Client: A tryptophan on one of the target's strands lies beneath side chains from two binder helices. The target is a DUF551 domain-containing protein from Gammaproteobacteria: MTTPETIQDIEIYAKNLKLADIRSWLESCFTSVETAQSGKVVHDLILDGNIPLMIVENAVGKAWTSIWFKSPHTPWSDDRECARSLQSFAGCRVRANAAPWSDGEDMDEWWQVTESGEESTVSWPNAG

The starting design is a 77-residue minibinder: SDLEELIRLFERLIRKNAKKLSKASYEYLEDILEFAEEAKEEEQAFKSIRRAIFSFSALGIDPEELRKEFREKVKKR

Computed backbone of the complex, before any changes:
């Protein structure tokens, strides 16, 4: 099934989630999860042998971890579906790009699913 | 173009700060740059630059110059 929107990557931010829990979630979504390079806060993984993923701990203050799939070949059609998958698995708060963007107010507007599964848009001005 | 100017500013700032970046951090920023450069839609490129701004803050690079230009260019869309 072809969606009308082509996504080149998936970008989500998870609140207060440990690397081990992120790995467990990835193992639930992909056949193989391999660490390619791991530094103190930046981690490169390869999923199913061909999907590059970068995890950045403390990406926004100390509470948020960035999870960036550098590929369109994931099981999700957009960032929000990916965020829902993680929230369902781990019960954590997750933010994703709000779409569609329009004038400047959209750069600070993010889509969020809460720890309890409530979905909304929120202002996250740290990007500027 | 406005977007092209923004991408070149991001690239310049990566180079300016390269000496204080670990290999992993430098490669991470280079990947963001690549995604911005190869984006098929303008929105995708702007989202990549927004990720760059977050990343500068996270990596101890002053994001203000990039943030200011980003806000200006986004308003013109």
């Amino acid at each position: 099934m072809t969606t009308p929107e082509t996504i080149q990557d998936i970008e989500i931010y998870a609140k207060n989630l440990k690397l081990a829990d992120i790995r467990s979630w990835l193992e639930s979504c992909f056949t193989s999860v391999e660490t390619a390079q791991s530094g103190k806060v930046v981690h490169d993984l390869i999923l199913d042998g061909n999907i590059p993923l970068m995890i950045v701990e403390n990406a926004v203050g100390k509470a948020w971890t960035s999870i960036w799939f550098k590929s369109p070949h994931t099981p999700w059609s957009d960032d929000r579906e990916c965020a829902r998958s993680l929230q369902s698995f781990a019960g954590c708060r997750v933010r994703a790009n709000a779409a569609p963007w329009s004038d400047g107010e959209d750069m600070d507007e993010w889509w969020q699913v809460t720890e309890s599964g409530e979905e909304s848009t929120v202002s996250w001005p740290n990007a500027g | 173009s406005d977007l092209e100017e923004l991408i070149r500013l991001f690239e310049r700032l990566i180079r300016k700060n390269a000496k204080k970046l670990s290999k992993a951090s430098y490669e991470y920023l280079e990947d963001i740059l690549e995604f911005a450069e190869e984006a098929k839609e303008e929105e995708q490129a702007f989202k990549s630059i927004r990720r760059a701004i977050f990343s500068f803050s996270a990596l101890g690079i002053d994001p203000e110059e990039l943030r200011k230009e980003f806000r200006e260019k986004v308003k013109k869309r």

What surrounds that tryptophan?

Consultant: It is the target's Trp68, covered by binder helices 2 and 3. Helices 3 and 4 also meet a target loop carrying Trp101 and Met107. All structures and binding effects here are computed, not measured.

Client: What does the binder edit Glu43Gln do?

Consultant: It scores below the start. Either side chain rests against the target's Trp101 from helix 3, so the local contact doesn't explain the drop, although binder Lys47 leaves that ring.

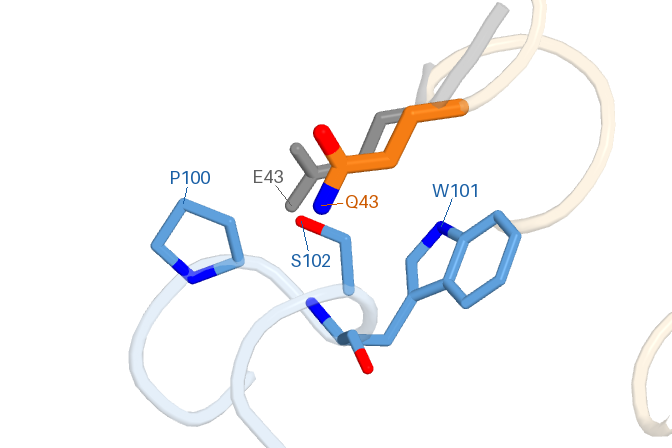
Glu43Gln beside target Pro100, Trp101 and Ser102, with the old side chain gray, the new one orange and target residues blue. The close-ups each come from a single predicted structure, whose polar contacts are dashed; the text goes by what most predictions agree on, which may be fewer bonds.

Client: And Gln44Phe, next door?

Consultant: Predicted binding is essentially unchanged, so the start remains the current lead. Glutamine hydrogen-bonds to the backbone of target Thr6, whereas phenylalanine lies along Thr6, Ile7 and Gln8. Extra packing may offset the lost bond.

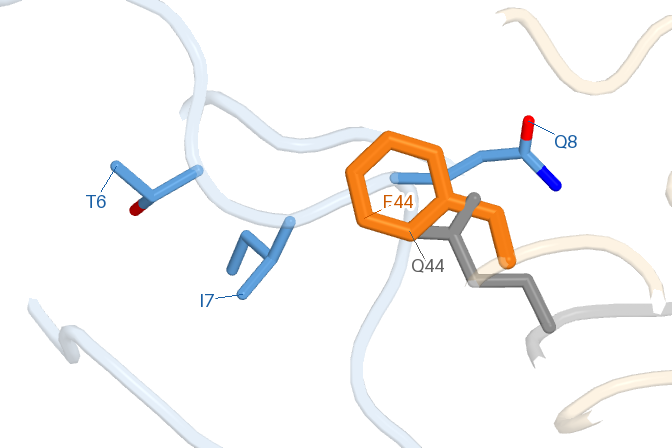
Gln44Phe with target Thr6, Ile7 and Gln8.

Client: What about Lys47Tyr with Arg71Asn?

Consultant: The pair is predicted to weaken binding. Position 47 exchanges the target's Trp101 for Met107. On helix 4, position 71 gives up Met107 and a salt bridge to target Asp108 for a hydrogen bond to Asn126. Losing positive charges may suit this acidic surface poorly, but neither edit is isolated.

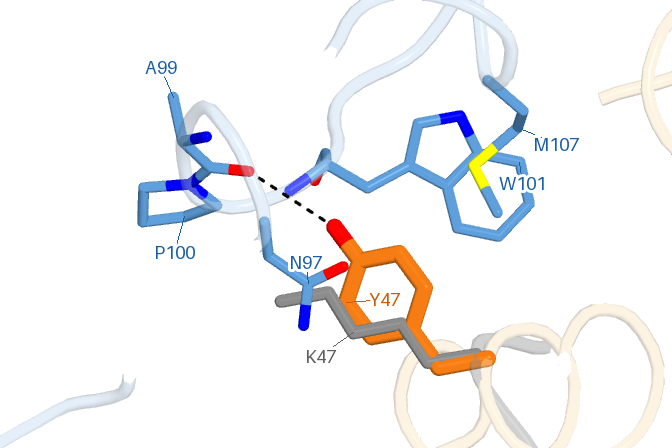
Lys47Tyr among target Asn97, Trp101 and Met107.

Client: How does Arg51Tyr fare?

Consultant: It scores far below the current lead. Tyrosine still touches the target's Glu11 and Trp68 from helix 3, adding Tyr13 and a hydrogen bond to Ser66. Those gains apparently cannot replace arginine's salt bridge with Glu11.

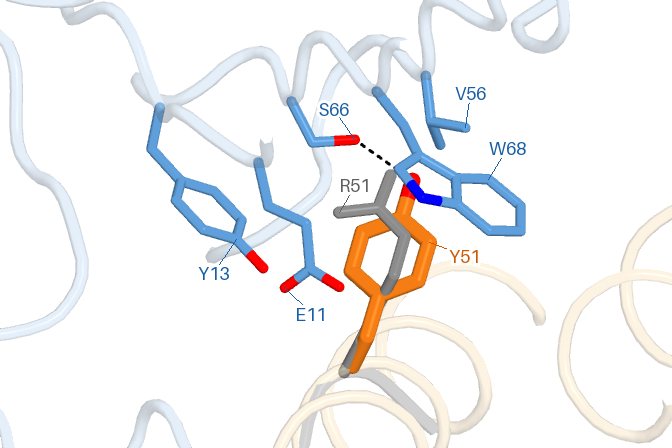
Arg51Tyr facing target Glu11, Tyr13, Ser66 and Trp68.

Client: What happens with Phe35Glu, on helix 2?

Consultant: Predicted binding is reduced. Phenylalanine spans the target's Asp9, Trp68 and Lys70. Glutamate retains only the Trp68 packing and brings a negative charge near Asp9, which probably repels it.

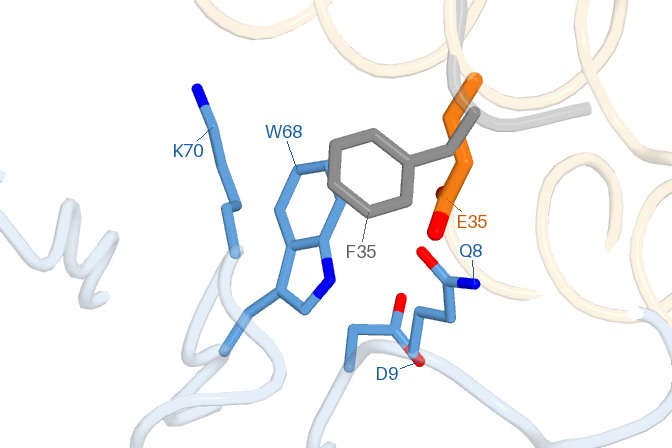
Phe35Glu near target Asp9, Trp68 and Lys70.

Client: And Phe35Leu together with Glu27Gly?

Consultant: That variant is predicted to impair binding severely. Leucine keeps the target's Asp9 and Trp68 and gains Gln8, but misses Lys70. Glycine removes a hydrogen bond to target Gln37 and may loosen helix 2. That bond also disappears with Gln44Phe, so its loss alone is an unlikely cause. Either edit could be responsible.

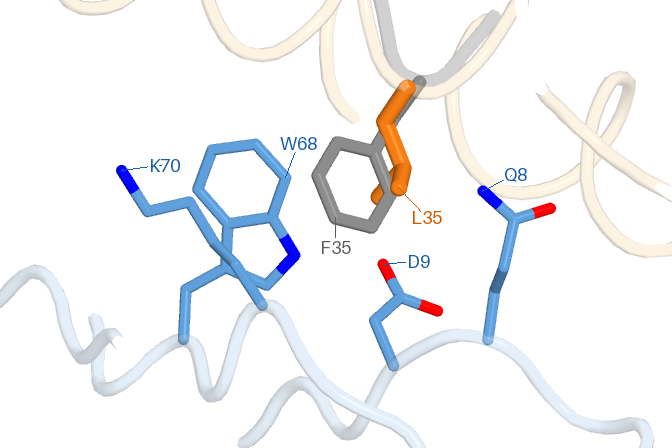
Phe35Leu with target Gln8, Asp9, Trp68 and Lys70.

Client: What does Phe54Trp do?

Consultant: It is predicted to destabilize the complex greatly. This helix 3 position occupies a hydrophobic pocket formed by the target's Tyr13, Val60, Trp110 and Trp124. Tryptophan loses contact with Tyr13 and Ala127, suggesting that the larger ring cannot seat properly.

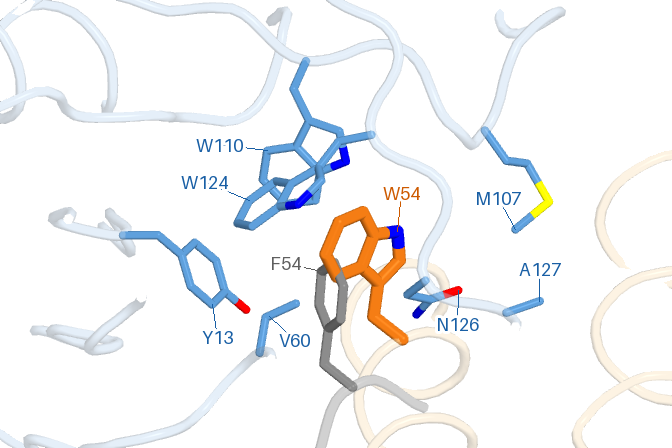
Phe54Trp amid target Tyr13, Val60, Trp110 and Trp124.

Client: How about Phe70Tyr, on helix 4?

Consultant: It scores below the current lead. Both rings lean on the target's Met107, but binder Phe46 and Arg50 now lose target Trp101. The added hydroxyl may disturb packing around that loop.

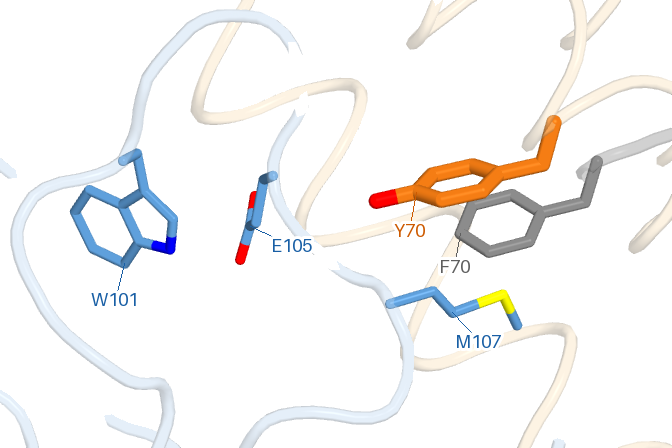
Phe70Tyr beside target Trp101, Glu105 and Met107.

Client: And Asp31Trp, on helix 2?

Consultant: Predicted binding is sharply reduced. Aspartate sits against the target's Trp68 and forms a salt bridge with Lys70. Tryptophan touches both and reaches Met54, but forfeits the bridge. A small polar partner for Lys70 seems more valuable than added bulk.

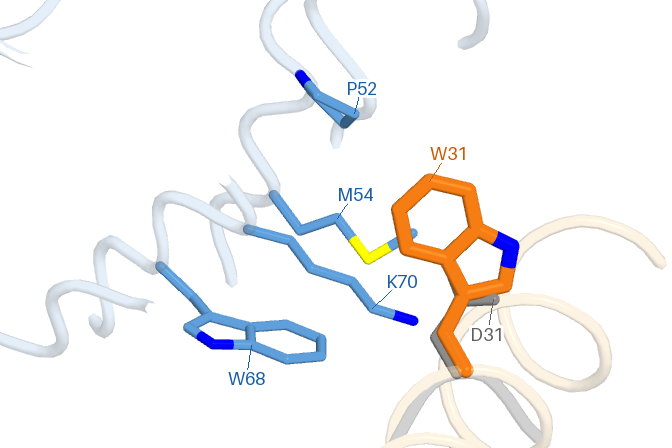
Asp31Trp with target Met54, Trp68 and Lys70.

Client: What comes of Lys23Ala plus Arg50Lys?

Consultant: Together they are predicted to impair binding. Binder Lys23 only grazes the target's Gln37, and alanine makes no lasting contact. At 50, on helix 3, lysine preserves hydrogen bonds to target Asn97 and the Met107 backbone but loses Trp101 and Ala127. That lost packing may matter, though the edits cannot be separated.

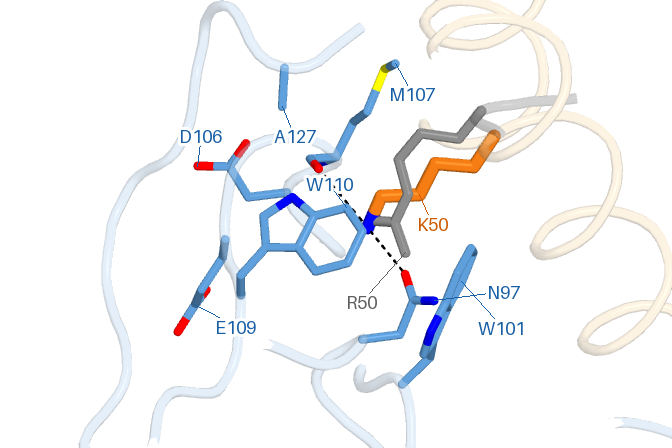
Arg50Lys among target Asn97, Trp101, Met107 and Trp110.

Client: What about Asp31Phe with Lys47Glu?

Consultant: This variant scores far below the current lead. Like tryptophan, phenylalanine reaches the target's Met54 and sacrifices the Lys70 salt bridge. Glutamate hydrogen-bonds to target Asn97 but leaves Trp101, and the binder shifts. Bulk at 31 and charge reversal at 47 are both plausible causes.

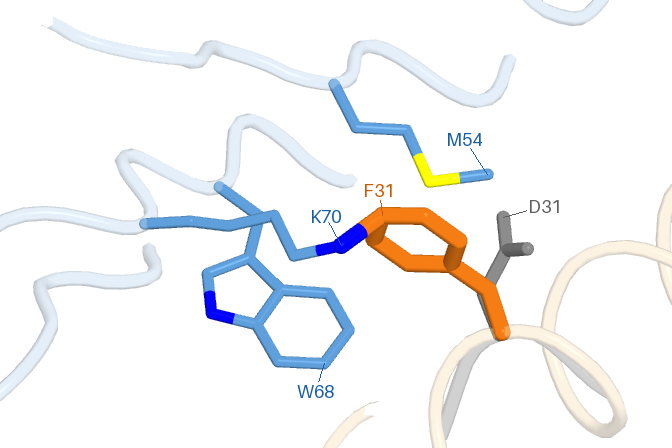
Asp31Phe near target Met54, Trp68 and Lys70, with the old binder overlaid on the new pose.

Client: And Gln44Tyr with Ile53Leu?

Consultant: They are predicted to weaken binding. Tyrosine moves the backbone hydrogen bond from the target's Thr6 to Ile7 and loses Gln8. Position 53 merely brushes the target, at Ala127 before and Met107 after. These contacts offer no clear explanation.

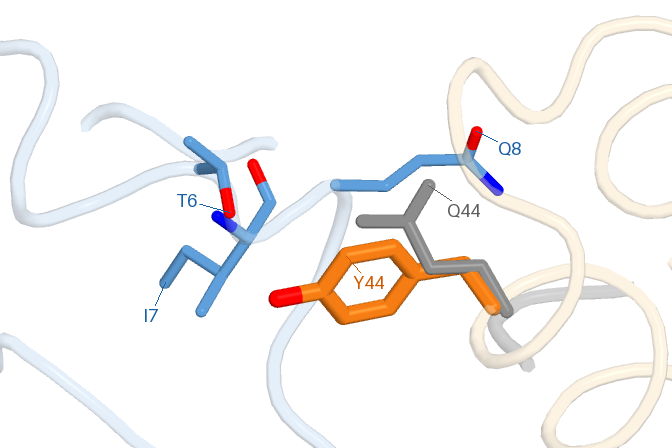
Gln44Tyr alongside target Thr6, Ile7 and Gln8.

Client: How does Phe54Leu fare?

Consultant: It is predicted to improve binding and becomes the current lead. Leucine keeps the target's Tyr13, Val60, Trp110 and Trp124, exchanging Asn126 and Ala127 for Pro125. The binder repositions: its Tyr28 reaches target Ser66 and its Lys47 pairs with Asp9, while its Arg71 loses the Asp108 bridge. A smaller hydrophobic side chain may let the helix settle more comfortably. The Lys47 pairing also appears in lower-scoring variants, so it is not sufficient alone.

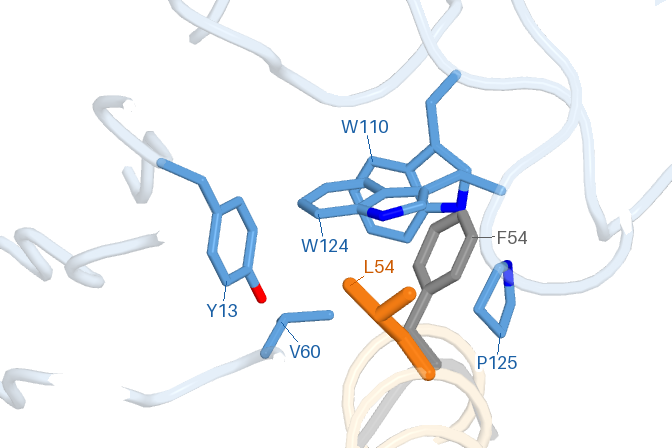
Phe54Leu amid target Tyr13, Val60, Trp110, Trp124 and Pro125, with the old binder overlaid on the new pose.

Client: What if Asp31Ser and Arg50Met are added to that?

Consultant: The combination scores above the current lead, and both edits carry forward. Serine stays against the target's Trp68 and holds Lys70 through a hydrogen bond instead of a salt bridge. Methionine gives up arginine's hydrogen bonds to target Asn97 and the Met107 and Glu109 backbones, nestling among Trp101, Met107, Asp108 and Trp110. Its flexible, nonpolar chain plausibly suits those tryptophans, but neither edit can take the credit alone.

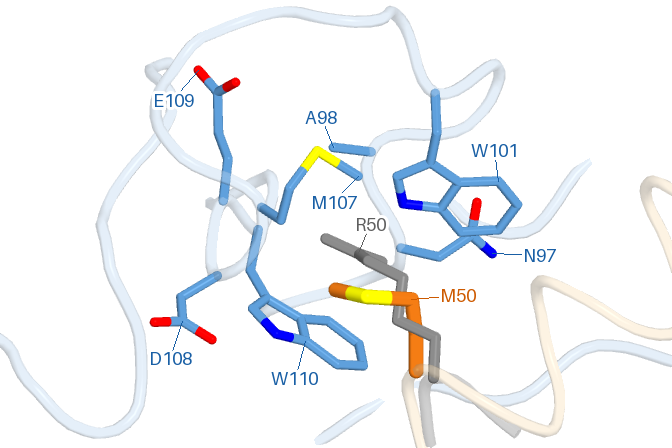
Arg50Met among target Asn97, Trp101, Met107, Asp108 and Trp110.

Client: What does Arg51Asn do there?

Consultant: It is predicted to destabilize the complex. In the current lead, arginine forms salt bridges with the target's Asp9 and Glu11 and lies against Trp68. Asparagine replaces these with hydrogen bonds to Glu11 and Tyr13. As with tyrosine, neutral contacts seem a poor substitute for the charge.

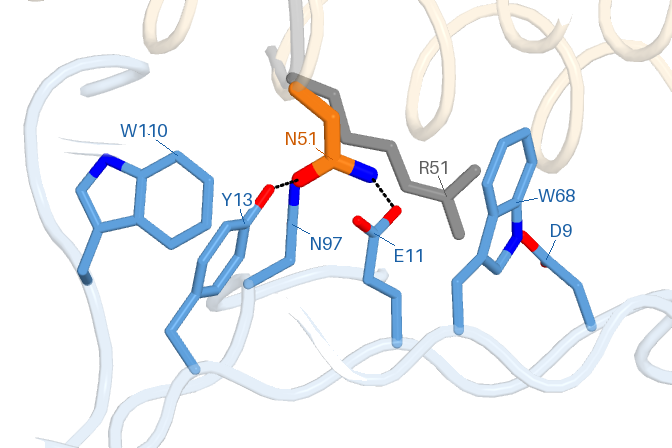
Arg51Asn facing target Asp9, Glu11, Tyr13 and Trp68.

Client: And Val74Tyr, on helix 4?

Consultant: It scores below the current lead. Valine fits against the target's Trp101, Ser102 and Met107. Tyrosine keeps only Trp101, adding a hydrogen bond to its backbone, while binder Phe46, Lys47 and Lys75 lose contacts with that loop. The large ring may wedge the surfaces apart.

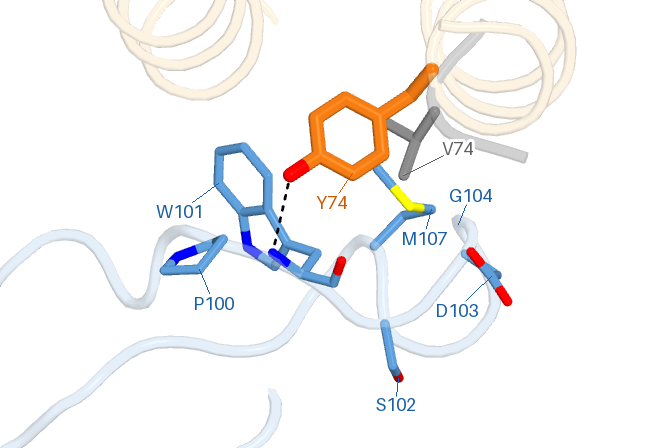
Val74Tyr beside target Trp101, Ser102, Asp103 and Met107.

Client: Which design is best overall?

Consultant: The one carrying Asp31Ser, Arg50Met and Phe54Leu. It scores far above the start, and its interface is predicted with confidence. Its sequence is: SDLEELIRLFERLIRKNAKKLSKASYEYLESILEFAEEAKEEEQAFKSIMRAILSFSALGIDPEELRKEFREKVKKR

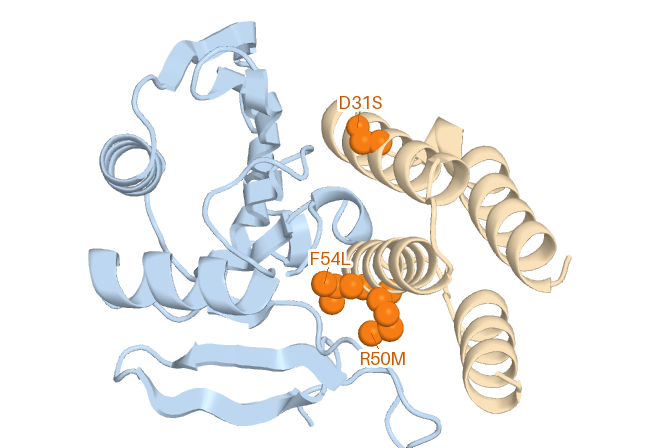
The whole final complex, with the target pale blue, the binder pale orange and side chains that differ from the start as orange spheres.

Client: So what does this target want from a binder?

Consultant: The predictions favor close-fitting hydrophobic side chains flanked by complementary charges. On helix 2, binder Tyr28, Ile32 and Phe35 cover the target's Trp68, with a small polar residue at 31 engaging Lys70. On helix 3, they favor leucine at 54 for the hydrophobic pocket and arginine at 51 for target Asp9 and Glu11. Methionine at 50, between the target's Trp101 and Trp110, and lysine at 47, pairing with Asp9 and Asp79, also fit, though their evidence comes from paired edits. On helix 4, binder Phe70 and a compact Val74 hold the loop carrying Trp101 and Met107.

The predictions disfavor aromatic bulk at 31, tryptophan at 54, tyrosine at 70 or 74, glutamine at 43, an acid at 35 and loss of the positive charge at 51. Extra contacts seem to offer little when they cost a well-placed charge or a snug fit.